# Supplementary note: mutations in a nanobody against an ANTAR domain-containing protein

Target, an ANTAR domain-containing protein from Streptomyces: MDTPPAQCPRETEQPADTMEALREQVGQLQQAVRAHAPVDQAIGALIAIGRMSPEEGWDVLREVSMNTNIKLRDVAHLVIEGARTGRFDNRLRGALSDRLHTFGHPSE

Starting nanobody, numbered sequentially along the chain: QVQLVESGGGLVRTGGSLRLSCAASGSISSIYDEKWYRQAPGLQREWIATILSDGSTKYASSVEGRFTGSRENEETVYLYLNNLEPEDTAVYYCEVLDLITYDFYWGQGTQVTVSS

Structures and outcomes alike were computed, not measured: each effect reported here rests on an interface score from a structure prediction model.

## CDR3 along the target's helices

The first mutant changed three CDR3 residues of the starting design, L99->Q + I100->Y + F104->N. By the model's reckoning, it was a stronger binder than the starting design, and it became the working design. At 99 the backbone hydrogen bond to target H36 survived, and Y100 still rested against target Q28, as I100 had. The contacts at 104 changed most. F104 had lain against target R62 and M66, whereas N104 hydrogen-bonded to S65, to K71 through its own backbone, and to the backbone of L72 through its side chain, while also touching L72. The binder shifted as a whole, and D33 and K35 in CDR1 gained salt bridges to target R62 and D59. A small polar side chain probably suits the polar surroundings of 104, but the three mutations were not separated.

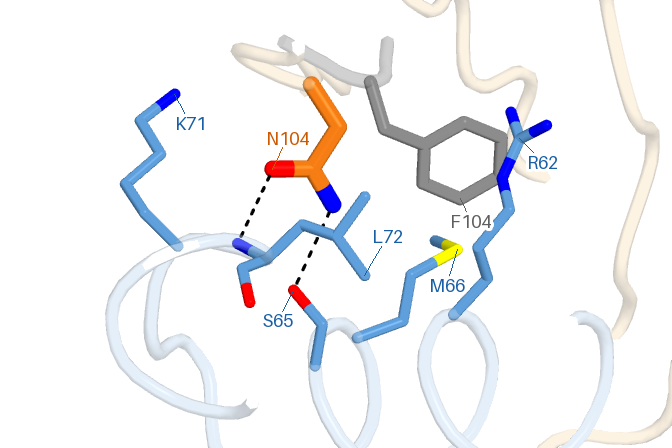
Close-up of F104->N, with the old side chain in gray, the new one in orange and target residues R62, S65, M66, K71 and L72 in blue. Dashes in these pictures mark polar contacts in a single prediction; the text counts only contacts that most of the models share.

The next mutant carried L97->Y + Y102->F, both in CDR3. Predicted binding to the target got much worse, and the working design stayed as it was. L97 had been in contact with target W58 and R62, and Y102 with H36, V39, W58 and R73. The model found no reliable placement for the mutant, so its new contacts cannot be read. Tyrosine is bulkier and more polar than leucine, which may not suit the space beside W58; Y102->F only removed a hydroxyl. The pair leaves the blame undivided.

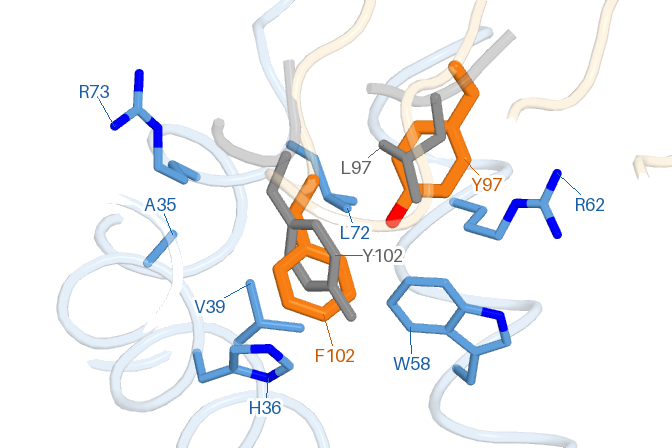
Close-up of L97->Y and Y102->F, with target residues A35, H36, V39, W58, R62, L72 and R73.

T101->Q + N104->G followed, again in CDR3. According to the prediction, this mutant bound the target far worse than the working design, which was kept. T101 had offered a backbone hydrogen bond to target R73, and N104 its group of bonds to S65, K71 and L72. No trustworthy pose emerged for the mutant. Glycine has no side chain with which to replace N104's bond to the backbone of L72, a likely part of the loss, though T101->Q may have contributed.

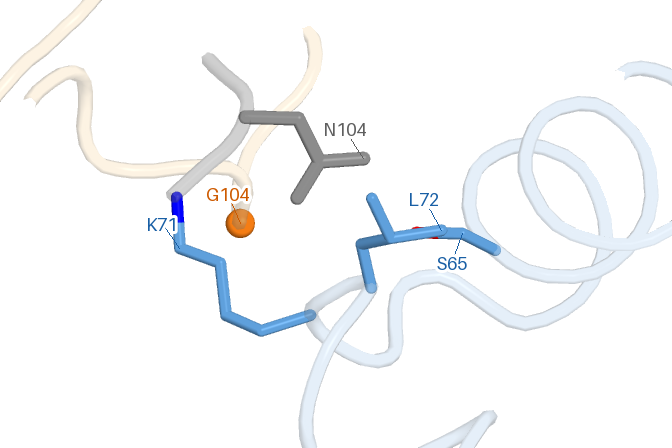
Close-up of N104->G, laid onto the earlier design's pose, with target residues S65, K71 and L72.

## Acidic residues facing R62 and R73

The D33->P + D103->V mutant altered one residue in CDR1 and one in CDR3. By the model's reckoning, it was a far weaker binder than the working design, which remained in place. D33 had formed a salt bridge with target R62, and D103 another with target R73. The predicted complex was too uncertain to show what replaced them. Neither proline nor valine carries a charge, so both arginines probably lost an acidic partner at once. Which loss mattered more is unknown.

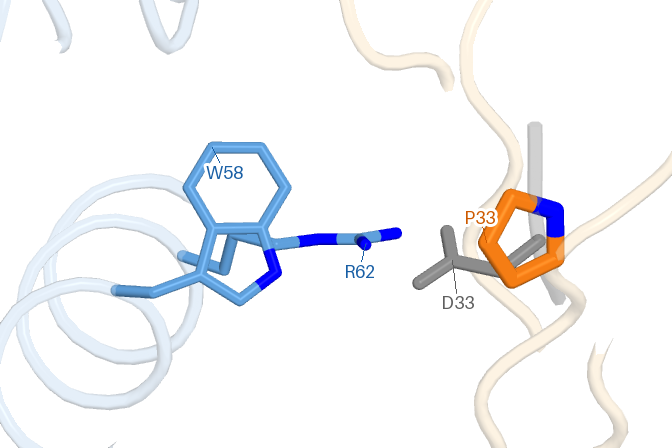
Close-up of D33->P, laid onto the earlier design's pose, with target residues W58 and R62.

## CDR3 from Q28 to the S65–L72 stretch

Y100->N + Y105->L came next, both in CDR3. Predicted binding to the target became much worse, and neither mutation was carried forward. Y100 had rested against target Q28, while Y105 had made only marginal contact with target K71. The model gave no dependable pose for the mutant. Asparagine offers less surface than tyrosine to lay against Q28, but such modest contacts do not really explain so large a drop.

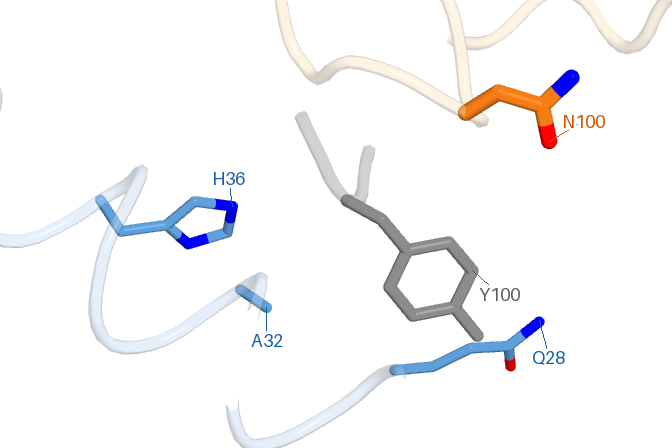
Close-up of Y100->N, laid onto the earlier design's pose, with target residues Q28, A32 and H36.

Position 100 changed again in the Y100->E + N104->Y mutant. According to the prediction, it bound the target far worse than the working design, which stood unchanged. Before the change, Y100 touched target Q28 and N104 bonded with S65, K71 and L72. Afterwards no placement was reliable enough to compare. Tyrosine is much larger than asparagine and may not fit where N104 sat, although the acidic E100 could also have done harm.

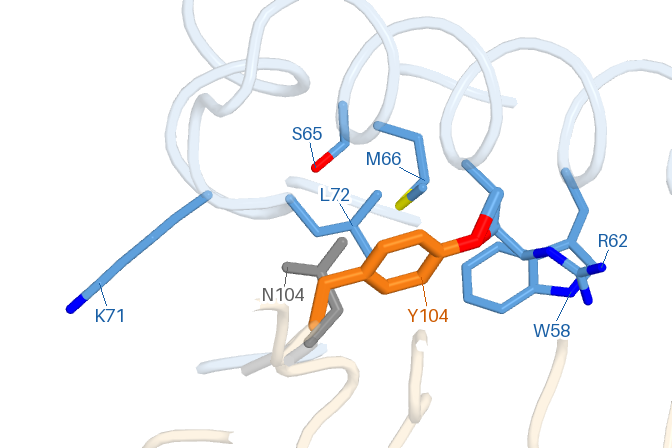
Close-up of N104->Y, with target residues W58, R62, S65, M66, K71 and L72.

The same two positions were altered in Y100->R + N104->D. By the model's reckoning, this mutant was a far weaker binder than the working design, and both mutations were dropped. The contacts at stake were again Y100 against target Q28 and N104's bonds to target S65, K71 and L72, and again the mutant's pose could not be trusted. Aspartate is close to asparagine in size but negatively charged, so size alone may not be what suits position 104. Y100->R was not ruled out as the cause.

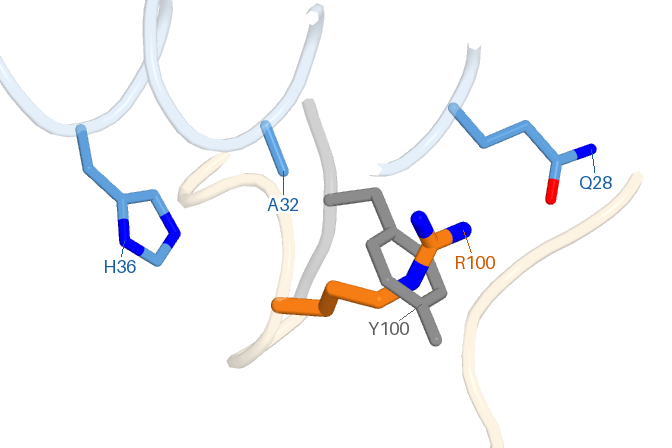
Close-up of Y100->R, with target residues Q28, A32 and H36.

## CDR1 and CDR3 around R62

K35->H + N104->Q paired a CDR1 mutation with one in CDR3. Predicted binding to the target fell sharply, and the working design was retained. This time the new contacts could be read. K35 had formed a salt bridge with target D59 while lying close to R62, a like charge; H35 kept only R62, now with a hydrogen bond. Q104 held on to S65 but lost K71 and L72. Framework residues R45 and W106 also lost contacts with target M66 and N69. Glutamine is longer than asparagine, and that extra length may have disturbed this corner.

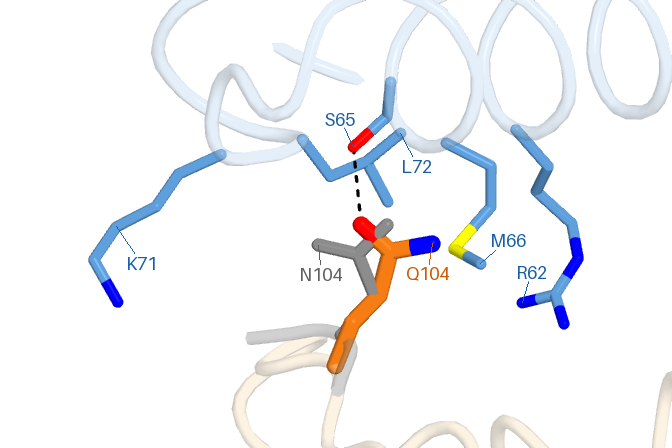
Close-up of N104->Q, with target residues R62, S65, M66, K71 and L72.

D33->S + Y102->M joined CDR1 and CDR3 changes. According to the prediction, the mutant bound the target better than the working design and took its place. S33 exchanged D33's salt bridge with target R62 for a hydrogen bond. M102 kept Y102's contacts with target H36, V39, W58 and R73 and added A35. Methionine's nonpolar side chain plausibly suits a surface that includes A35, V39 and W58. The pair does not show how much each mutation contributed.

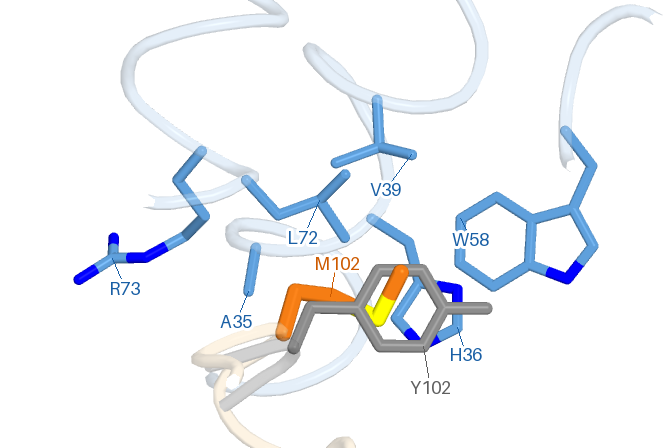
Close-up of Y102->M, with target residues A35, H36, V39, W58, L72 and R73.

In the E95->Q + N104->Y mutant, both changes lay in CDR3. By the model's reckoning, it was a far weaker binder than the working design, which was left as it stood. E95 had paired its charge with target R62 and touched M66; N104 had kept its bonds to S65, K71 and L72. No confident arrangement replaced them. Glutamine is neutral and cannot form E95's salt bridge, a probable cost, but the bulky Y104 arrived at the same time.

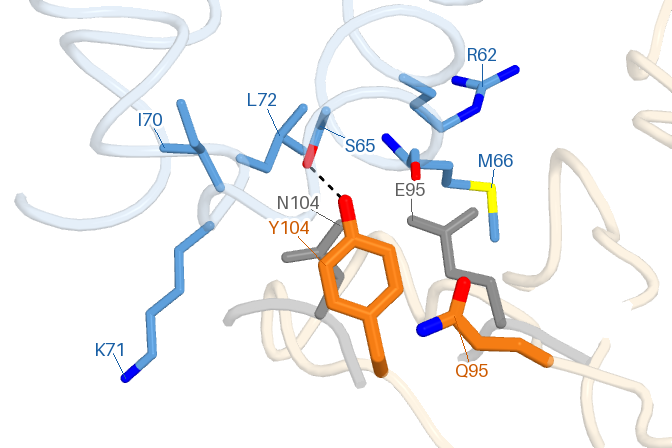
Close-up of E95->Q and N104->Y, with target residues R62, S65, M66, I70, K71 and L72.

K35->R + N104->H returned to CDR1 and CDR3 together. Predicted binding to the target was much worse, so neither mutation was kept. R35 preserved the salt bridge with target D59 and added one with E63. H104 retained S65 and reached R62 and M66, but gave up the bonds to K71 and L72. R45 lost its hydrogen bonds to the backbone of M66 and to N69, and W106 its contact with K71. Histidine's larger ring may have displaced these neighbors; the extra salt bridge evidently did not compensate in the model.

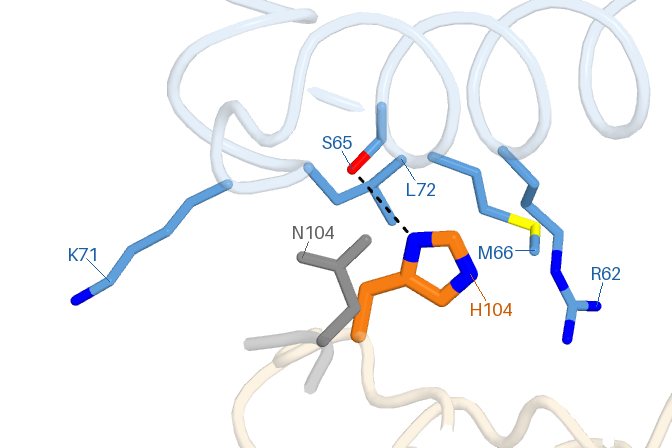
Close-up of N104->H, with target residues R62, S65, M66, K71 and L72.

## CDR3 at W58 and R73

L97->W + M102->Q changed two CDR3 residues that both touched target W58. According to the prediction, the mutant bound the target far worse than the working design, which was kept. L97 had also contacted target R62 and L72, and M102 had reached A35, H36, V39 and R73. The mutant's pose was too doubtful to read. Glutamine is more polar than methionine and probably a poorer match for the nonpolar part of this surface, while tryptophan is much larger than leucine. The two effects remain entangled.

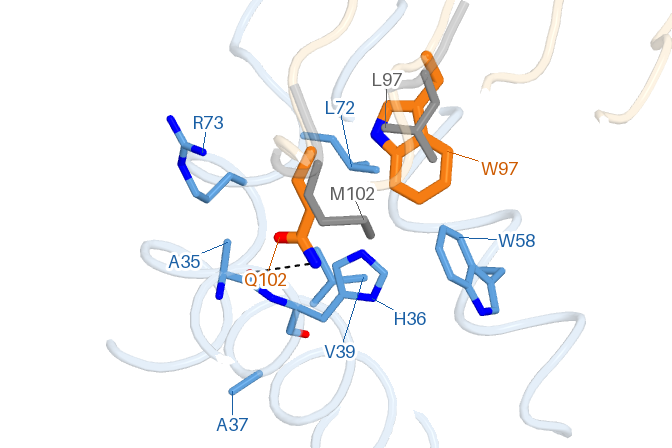
Close-up of L97->W and M102->Q, with target residues A35, H36, A37, V39, W58, L72 and R73.

The D103->N + N104->Q mutant altered neighboring CDR3 residues. By the model's reckoning, it was a far weaker binder than the working design, and the mutations were set aside. D103 had formed a salt bridge with target R73; N103 made no lasting contact. Q104 kept S65 and gained contact with R62, including a bond to its backbone, but lost K71 and L72. R45 again lost its bonds to M66 and N69, and M102 its contact with R73. Removing the charge at 103 probably weakened the hold on R73, with Q104 a possible second cause.

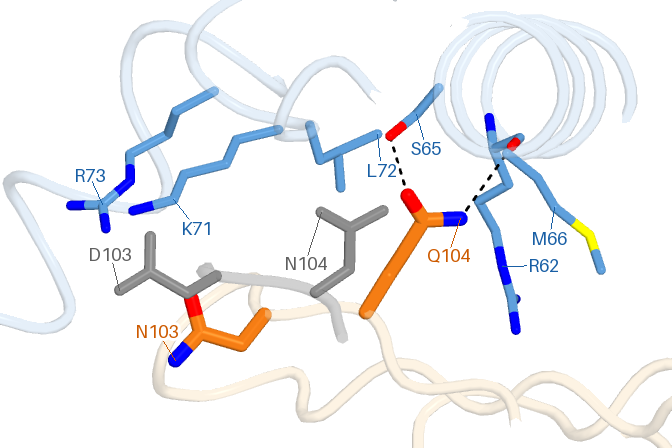
Close-up of D103->N and N104->Q, with target residues R62, S65, M66, K71, L72 and R73.

D103->R + N104->S altered the same pair. Predicted binding to the target got much worse, and the working design was unchanged. The contacts at risk were D103's salt bridge with target R73 and N104's bonds to target S65, K71 and L72. The model did not settle on a credible pose. An arginine at 103 would set like charges near each other, a plausible source of repulsion, but N104->S cannot be excluded.

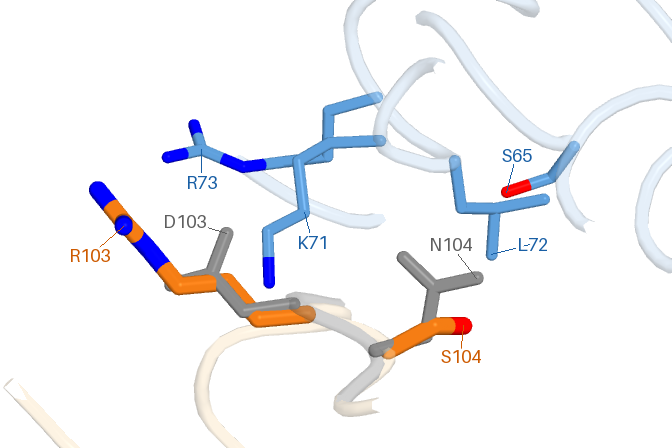
Close-up of D103->R and N104->S, laid onto the earlier design's pose, with target residues S65, K71, L72 and R73.

E95->D + L97->Y + T101->Q spread three mutations along CDR3. According to the prediction, the mutant bound the target far worse than the working design, and none was adopted. E95 had been paired with target R62, L97 had touched W58, R62 and L72, and T101 had given its backbone hydrogen bond to R73. The mutant had no reliable pose. Aspartate keeps the negative charge but is shorter, so it may reach R62 less well. The triple change hides each contribution.

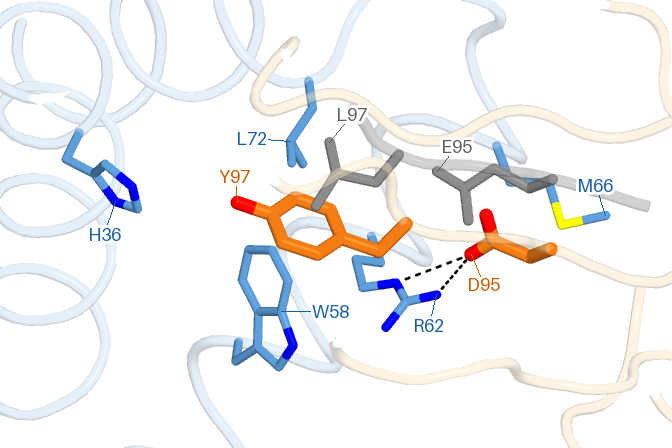
Close-up of E95->D and L97->Y, with target residues H36, W58, R62, M66 and L72.

K58->D + E95->L + L97->D combined a CDR2 mutation with two in CDR3. By the model's reckoning, this was a far weaker binder than the working design, which was retained. K58 had formed a salt bridge with target E55, E95 one with target R62, and L97 had touched W58, R62 and L72. No dependable contacts could be read afterwards. The mutations removed two favorable charges and put a charged residue in place of L97, which together could account for the loss.

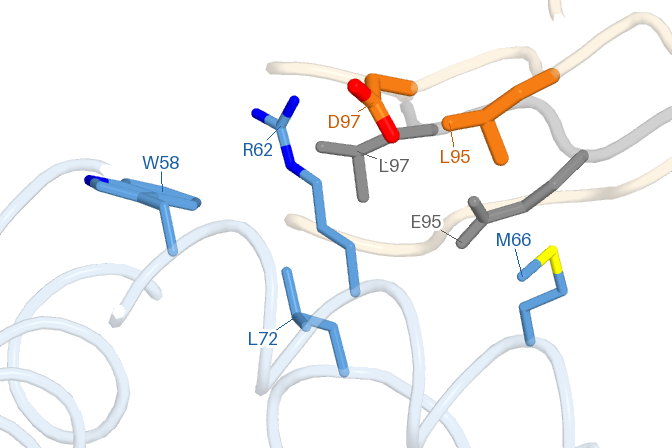
Close-up of E95->L and L97->D, with target residues W58, R62, M66 and L72.

## CDR1 and CDR2 beside the helices

S33->D + L52->E changed one residue in CDR1 and one in CDR2. Predicted binding to the target got better, and the mutant became the working design. D33 restored the salt bridge with target R62 in place of S33's hydrogen bond, now alongside M102. Neither L52 nor E52 made lasting contact with the target, and K35 lost its salt bridge with D59. The opposite charges of D33 and R62 offer a likely reason, while any part played by E52 is not explained by the contacts.

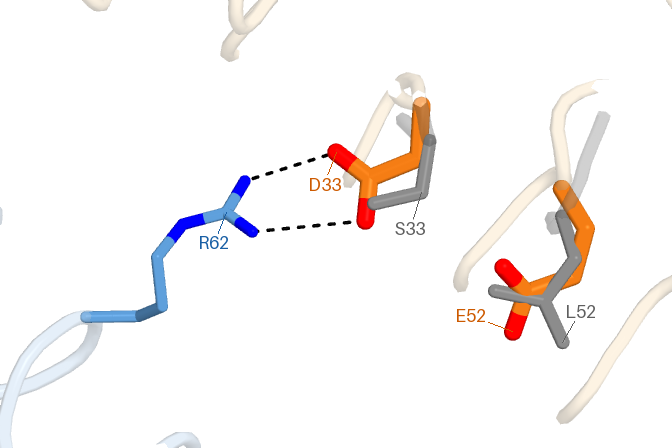
Close-up of S33->D and L52->E, with target residue R62.

This mutant was the best design overall, with predicted binding far better than the starting design's. It differs from the start by L52->E, L99->Q, I100->Y, Y102->M and F104->N: QVQLVESGGGLVRTGGSLRLSCAASGSISSIYDEKWYRQAPGLQREWIATIESDGSTKYASSVEGRFTGSRENEETVYLYLNNLEPEDTAVYYCEVLDQYTMDNYWGQGTQVTVSS

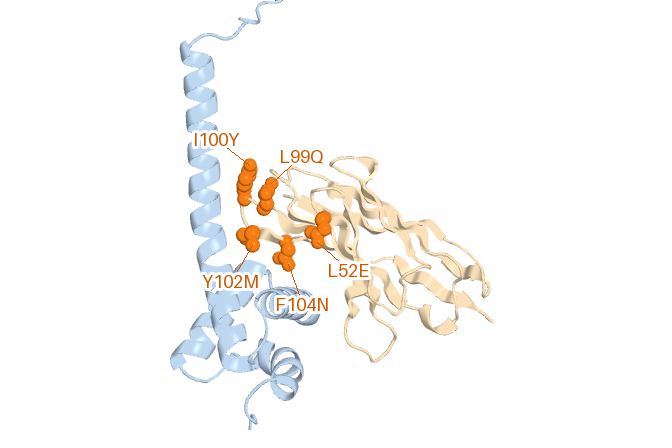
The whole final complex, with the target in pale blue, the binder in pale orange and the side chains that differ from the start as orange spheres.

## What this target wants from a binder

The predictions favor acidic side chains facing the target's arginines: D33 and E95 toward R62, and D103 toward R73. Every mutant that changed E95 or D103 scored far worse, though always with other mutations present. Position 33 was more forgiving, since serine appeared in an improved pair, but aspartate returned in the best design.

Between these charges, the predictions favor nonpolar side chains: L97 against W58, R62 and L72, and M102 against A35, H36, V39, W58 and R73. Tyrosine, tryptophan and aspartate at 97 all appeared in much weaker mutants, as did phenylalanine and glutamine at 102, so bulk or charge at 97 and polarity at 102 look risky.

Position 104 gave the most consistent pattern. Asparagine bonded with S65, K71 and L72, and glycine, serine, aspartate, glutamine, histidine and tyrosine each appeared only in far weaker mutants. None was tested alone, but keeping N104 is the safest reading.

Q99 and T101 contribute backbone hydrogen bonds, to H36 and R73, so the loop's course probably matters there. Y100 is best left alone, although its contacts explain little. K35 lies close to R62, yet both replacements, each tested with a change at 104, came out far weaker. R45 and W106 in the framework, never mutated here, hold M66 and N69, and the contacts they lost in several weaker mutants suggest that they deserve protection.